Side-chain changes in a minibinder against a Paenibacillus immunity protein

The target is an Immunity protein 30 domain-containing protein from Paenibacillus, or possibly one domain of it. All structures and binding outcomes here are computed, and none is measured.

Target sequence: MKTDKEMLISVIYNDTSRDDEIDDAVMDLSKFDDDEVIQILMKVANNASFDHMIRASAGESLADIWLRRSIINYTQLGTLTEIALKEALAMIKSNRTDWYTTFSELFPMKVKEEPILR

Starting design, a minibinder of 94 residues: NIVQPETDDPDELLEAIKELLEERAESSEEKAEIAEDIAEAKEEAAEAVESGDPLEIRKAARGVARILKNHGIPPEDFGGHDALLIPILKKLAQ

In silico complex, binder last:
């Protein structure tokens, strides 16, 4: 019998899932905060095979987890790309300006062409 | 750009979106699809607001962004799918 987390993960990787179902599952994963969930969100965020709205949701879910825990992983944030990075950075800048400043110092190339979308 | 409603009512926002999409629609069949999609979005937004759950509000806003994309208005034309919709829907959940 699958746990709620395992069911959400199975939706994300099921070839027959619709994009709206995958997007909802990616958003629902933000309820969890263990390493497995974070790694899945990272994989979705950086996988061009997923629709860009799903990738955006993965970035937002990652930022949501970090903000709720009051713990950020700058290296993981630095590996995000494109819309997922934009969404995660927008949330971080709005909620923890100190984290945004530190990230900008660690990864200046990642922020120099980033328009702020909220 | 996107029409901003003069009220915080999600139904009025969604009616404004409906009118925008209907002006762009290429057929009466597409207009019927827009009306059905917007009616469903209104129900989802009302449920999300009543719940007060930030995750449900996030999902409702994503649903509206998906409707815009499906009818020819991609998220980058609005500065991303969160730029205009989530703040408005979150405001109404308060």

The binder sits on the target mainly through helix 3, which brings basic side chains to an acidic surface. Binder L55, R58, K59 and R62 surround target M27. Salt bridges join R58 and R62 to target E60, K59 to target D28, R66 to target D23, and K69 to target D51. On helix 4, binder D82 lies near the like charges of target E60 and E87. Each mutant is made from the running best, initially this design, and its changes carry forward only if it ranks higher.

1. The L55I/K59I/D82E form of the binder is predicted to grip the target far less tightly. It has no reliable docked position. On helix 3, I59 cannot keep the lysine's salt bridge to target D28, and I55 alters the shape offered to target M27 and K31. Either could matter, as could the longer acid at position 82.

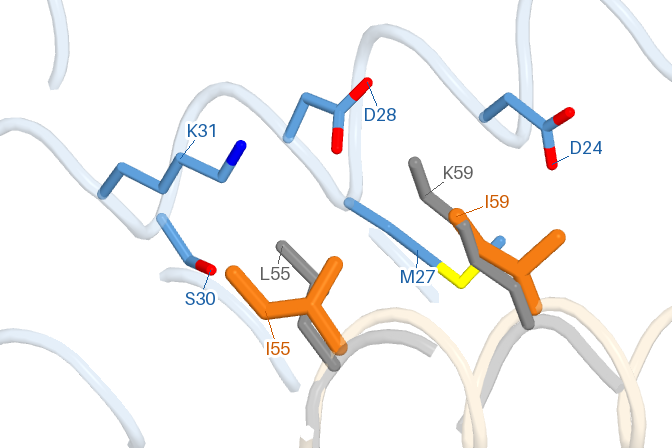
L55I/K59I laid onto the earlier pose near target D24, M27, D28 and K31, with old side chains gray, new ones orange and target residues blue. In every panel, a dashed line is a polar contact in that particular model; the text follows the consensus of the predictions, so the two can differ.

2. With K59N/A65L/R66P, the binder likely ranks far below the running best. The model cannot place it with confidence. The changes remove the charges paired with target D28 and D23 and add bulk beside target M53. Proline may also distort helix 3, though no single cause is isolated.

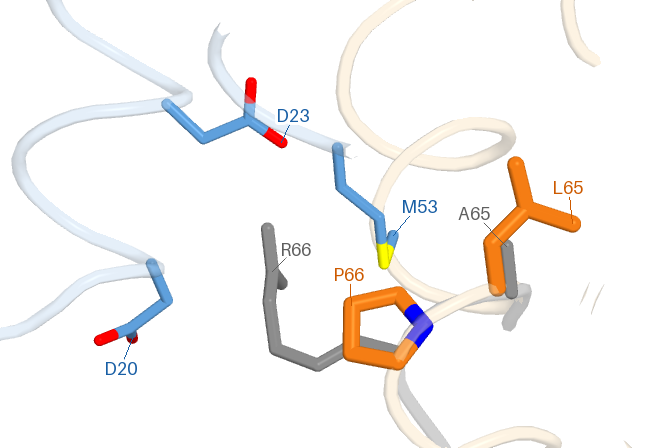
A65L/R66P laid onto the earlier pose near target D20, D23 and M53.

3. Once D37E is introduced, the predicted interaction persists at about the same strength. The pose shifts, but neither acid at this helix 2 position makes lasting contact with the target, which may explain the tolerance.

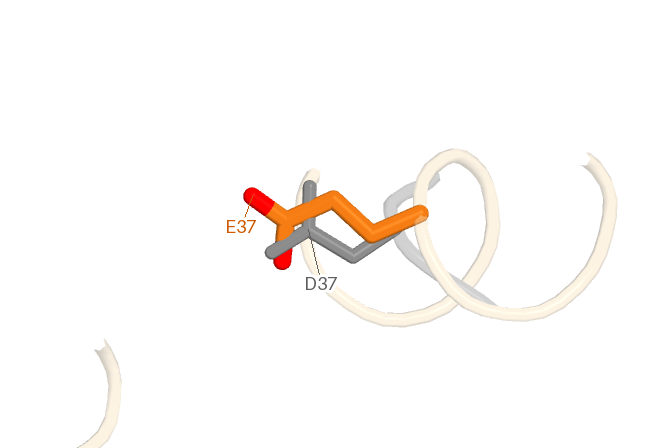
D37E, with no target residue close enough to be drawn.

4. D82A on the target: probable wash. Alanine removes the negative charge near target E60 and E87 and only grazes the latter. As the pose shifts, the backbone of binder E76 gains a hydrogen bond to target K86, while binder R66 leaves target D20. These effects may cancel, and the start remains the running best.

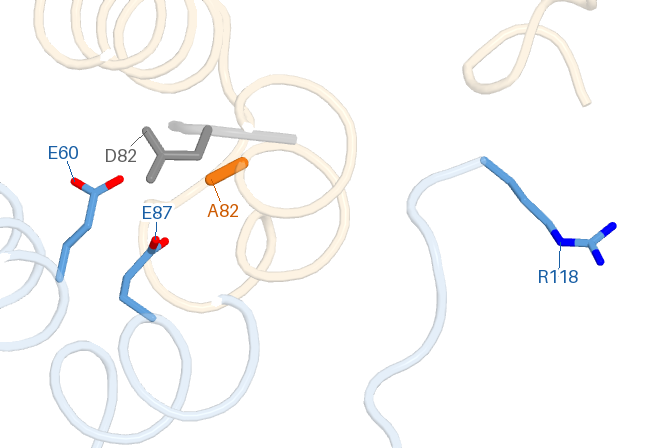
D82A with target E60, E87 and R118.

5. I'd call R58K a predicted winner for binding the target, by a wide margin. Lysine keeps the contact with target M27 and the salt bridge to target E60, but gives up hydrogen bonds to target S57 and S61. Elsewhere, binder R66 reaches target D19 and pairs with target D51, and binder D82 moves away from target E87. The benefit may come from these wider adjustments. This mutant becomes the running best.

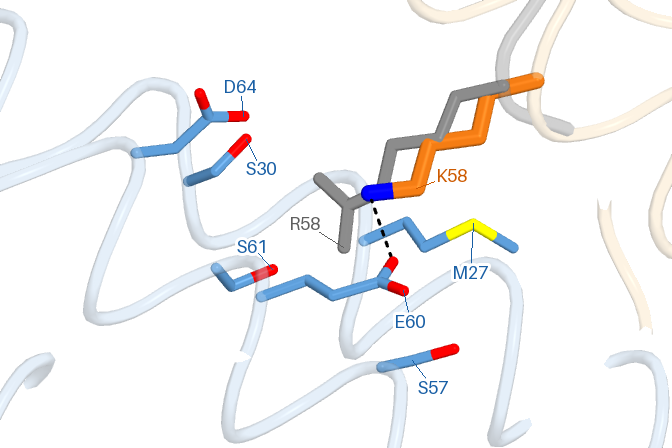
R58K with target M27, S57, E60 and S61.

6. L55Y/R66K/H81K seems to diminish predicted affinity sharply. No dependable pose emerges. In the running best, L55 rests against target M27 and K31, R66 bridges target D23 and D51, and H81 on helix 4 hydrogen-bonds to target E60. Tyrosine may be too bulky, or the lysines may fail to reproduce those polar contacts.

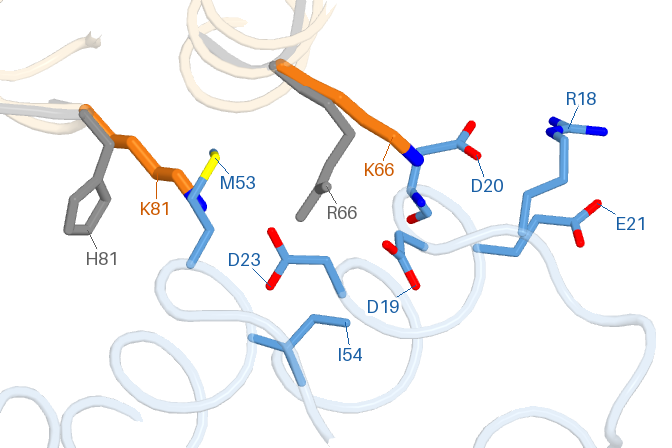
R66K/H81K laid onto the earlier pose, with target D19, D20, D23 and M53.

7. The D82S form is expected to grip the target much less tightly. Serine removes the like charge beside target E60 and only brushes target E60 and E87. Relieving repulsion would ordinarily help, and alanine is tolerated here in the starting design, so the contacts do not explain this loss.

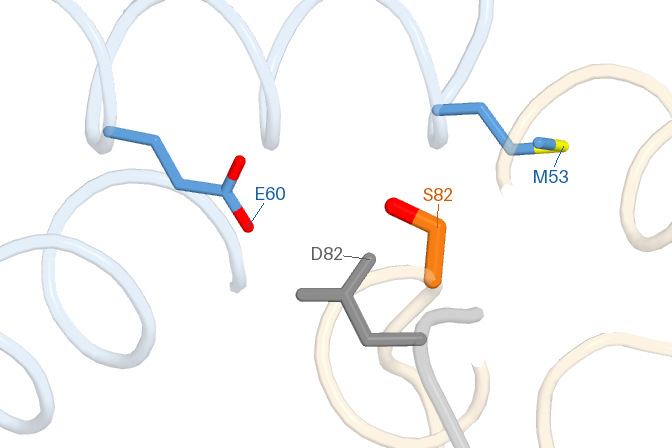
D82S with target M53 and E60, the old binder laid onto the new pose.

8. With I2V/L55E/H81L, the binder likely ranks far beneath the running best. Its placement is uncertain. E55 puts an acid where leucine covers target M27, near the negative target D28, a plausible mismatch. L81 cannot keep the hydrogen bond to target E60, while binder I2 is a loop residue with no steady contact to lose. Their effects cannot be separated.

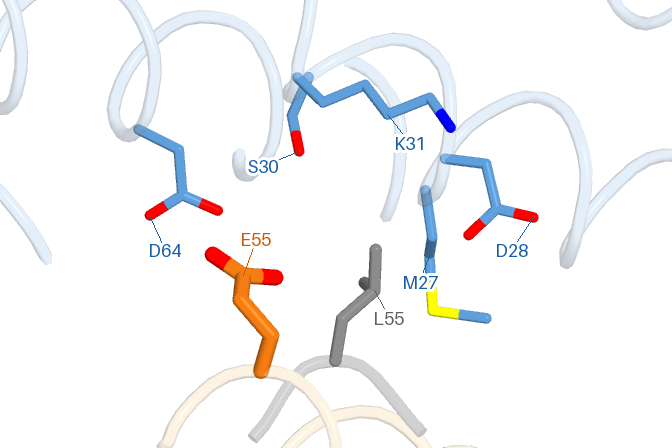
L55E with target M27, D28 and K31.

9. Once K69H is introduced, the modelled interaction weakens. This helix 3 position still touches target M53 but loses its salt bridge to target D51. Histidine is shorter and mostly uncharged, which probably makes it a poorer partner for that acid. A new contact between binder H81 and target I83 apparently does not compensate.

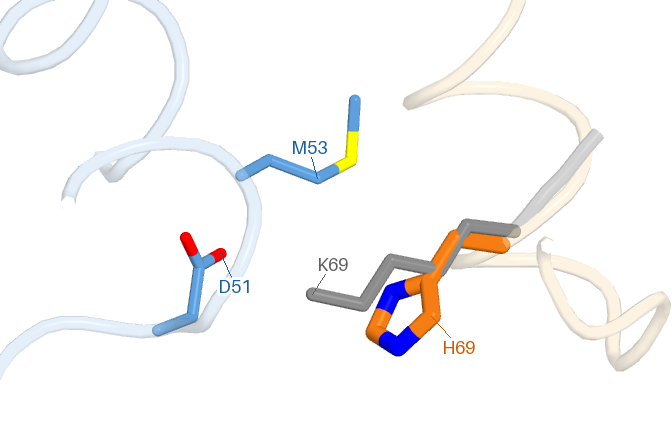
K69H with target D51 and M53.

10. K58R/G79P/H81L on the target: probable improvement. In a shifted pose, the restored arginine hydrogen-bonds to target S61 and the backbone of target S57, and pairs with target D64 as well as E60. Loop residue P79 leans on target K86, where glycine has no steady contact, and binder P75 settles against target H52 and M53. L81 gives up the hydrogen bond to target E60. Credit belongs to the combination, which carries forward as the running best.

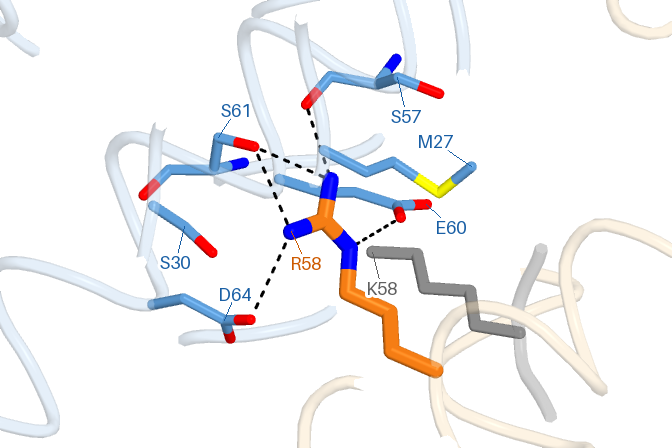
K58R with target M27, S57, E60, S61 and D64.

11. I'd call R58L a heavy loser for predicted binding. The model finds no convincing pose. Leucine could in principle cover target M27, but its side chain offers neither salt bridges to target E60 and D64 nor hydrogen bonds to the nearby serines. This site appears to need a long, positively charged residue.

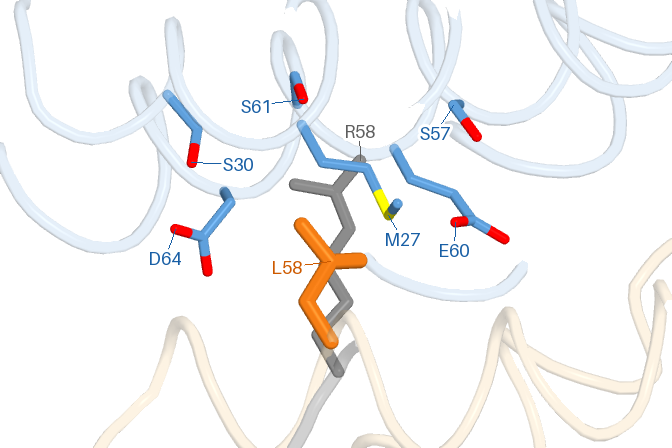
R58L with target M27, E60, S61 and D64.

12. A83G seems to diminish computed affinity greatly. On helix 4, the alanine methyl nestles against target A90 and M91, whereas glycine only skims target S94. Binder I86 also loses target M91. Removing the methyl probably undoes a small hydrophobic patch, and glycine may loosen the helix as well.

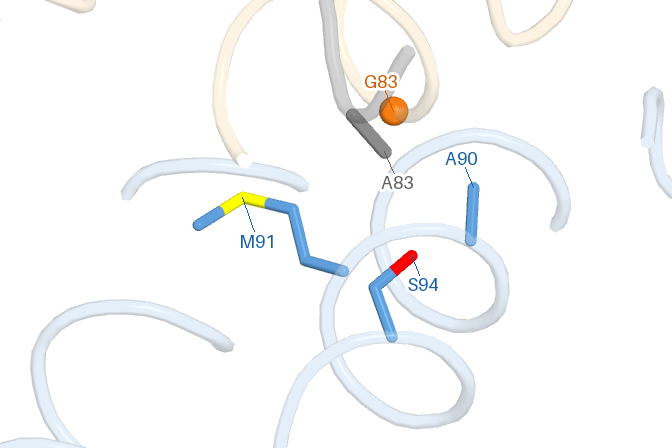
A83G with target A90, M91 and S94.

13. The E76N form is predicted to hold the target far less tightly. The loop glutamate lies against target H52 and hydrogen-bonds to it, while the shorter, neutral asparagine makes no lasting contact. Binder P79 also parts from target K86, suggesting that E76 helps position the whole loop.

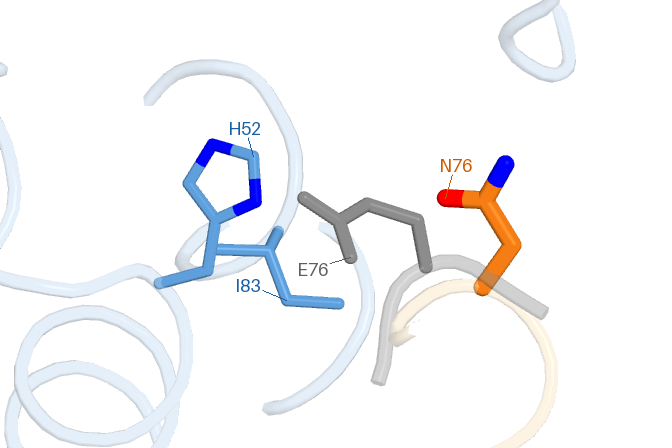
E76N with target H52 and I83.

14. With R66E, the binder likely ranks below the running best. The salt bridge to target D23 disappears, leaving only a glancing contact with target M53, and binder R62 loses its hydrogen bonds to target M53 and S57. A negative side chain presumably suits this acidic patch poorly.

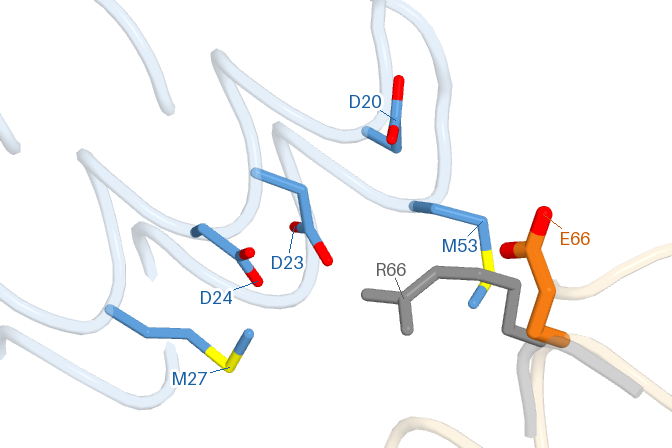
R66E with target D20, D23, D24 and M53.

15. Once L81N is introduced, the predicted interaction weakens greatly. Leucine only grazes target E87, whereas asparagine lies against target E60 in a shifted pose. Binder R58 gains a hydrogen bond to target S30, but binder P79 loses target K86 and binder A83 loses target A90. Leucine may therefore matter mainly for how the loop and helix 4 sit.

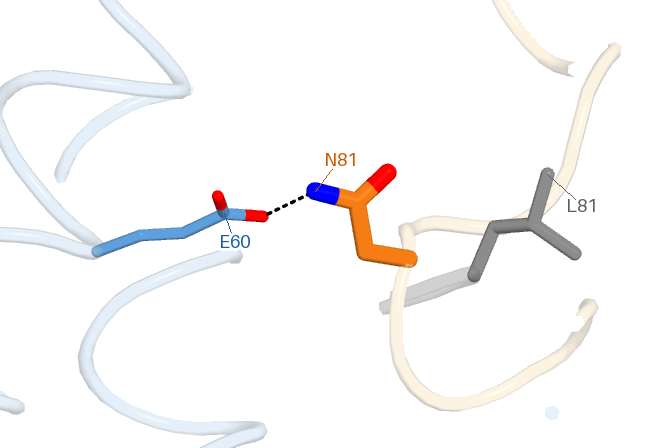
L81N with target E60.

16. Q4L on the target: probable improvement. Neither residue at this loop position touches the target steadily, yet binder F78, P79 and L84 gain contacts with target M53, I116 and R118, respectively. The effect appears indirect, and the contacts do not reveal how it arises. Q4L joins the running best.

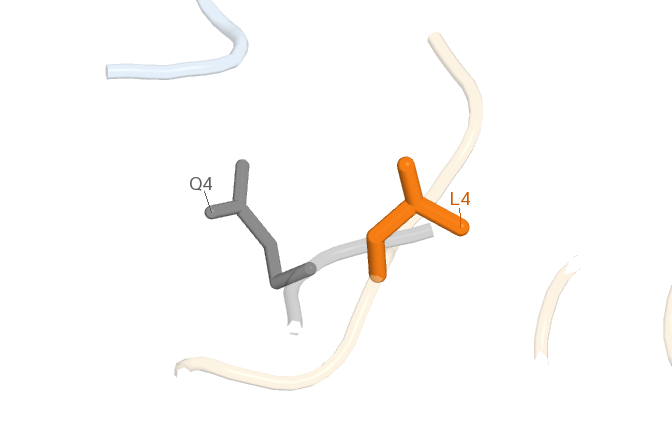
Q4L, with no target residue close enough to be drawn.

17. I'd call P79Q a predicted loser for binding, by a large margin. Glutamine keeps the contact with target K86 but not with target I116. Binder P75 also slips off target M53, and binder E76 fits less closely against target H52. Proline's rigid ring plausibly holds the loop in a shape that serves its neighbours.

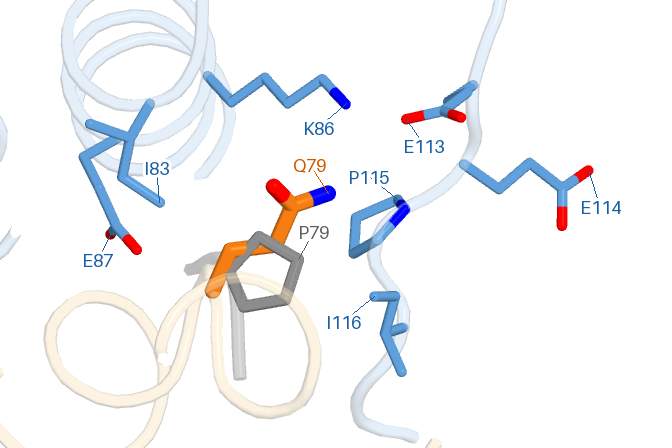
P79Q with target K86, E87 and I116.

18. R58K now seems to diminish predicted affinity severely. Lysine still reaches target M27, S61 and D64, but loses target E60 and the backbone of target S57. Binder F78 and P79 also lose target M53 and I116, respectively. The same change helps greatly in mutant 5, where lysine keeps its bridge to target E60, so the preference probably depends on the pose and surrounding sequence.

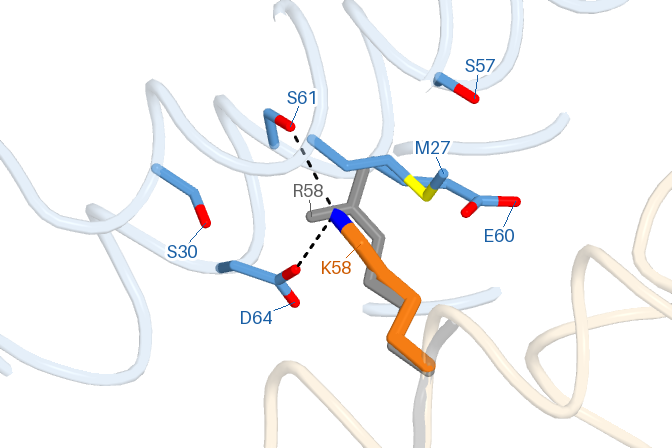
R58K with target M27, S57, E60, S61 and D64.

The best design overall is mutant 16, which differs from the start by Q4L/G79P/H81L. It is predicted to bind far better than the start, and its interface is modelled with confidence.

Final sequence: NIVLPETDDPDELLEAIKELLEERAESSEEKAEIAEDIAEAKEEAAEAVESGDPLEIRKAARGVARILKNHGIPPEDFPGLDALLIPILKKLAQ

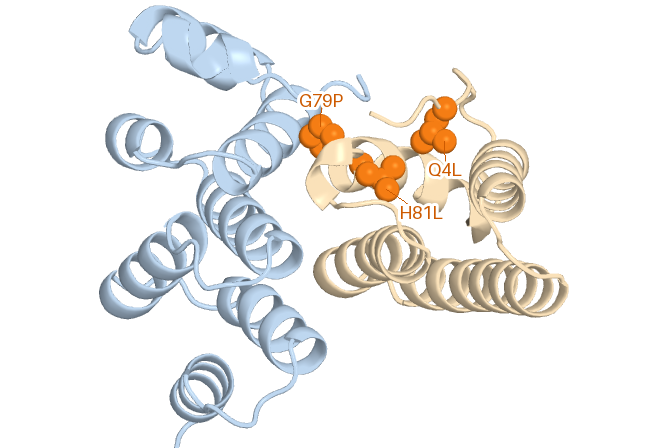
The whole final complex, with the target pale blue, the binder pale orange and the side chains that differ from the start as orange spheres.

The predictions favor a binder whose helix 3 covers target M27 and meets the surrounding acids with long, basic side chains. L55 supplies nonpolar contact, while R58 pairs with target E60 and D64, K59 with target D28, R62 and R66 with target D23, and K69 with target D51. At position 58, arginine is favored in the final setting and lysine in the starting one. Evidence for L55 and K59 is less direct, since they change only alongside other residues.

Beyond that helix, the predictions favor glutamate at binder position 76 to reach target H52, proline at 79 against target K86 and I116, and alanine at 83 against target A90 and M91. Leucines at binder positions 4 and 81 appear to help largely indirectly. The predictions argue against removing or reversing the positive charges on helix 3, placing asparagine at 76 or 81, glutamine at 79 or glycine at 83, and assuming that D82 should go merely because it sits near a target acid.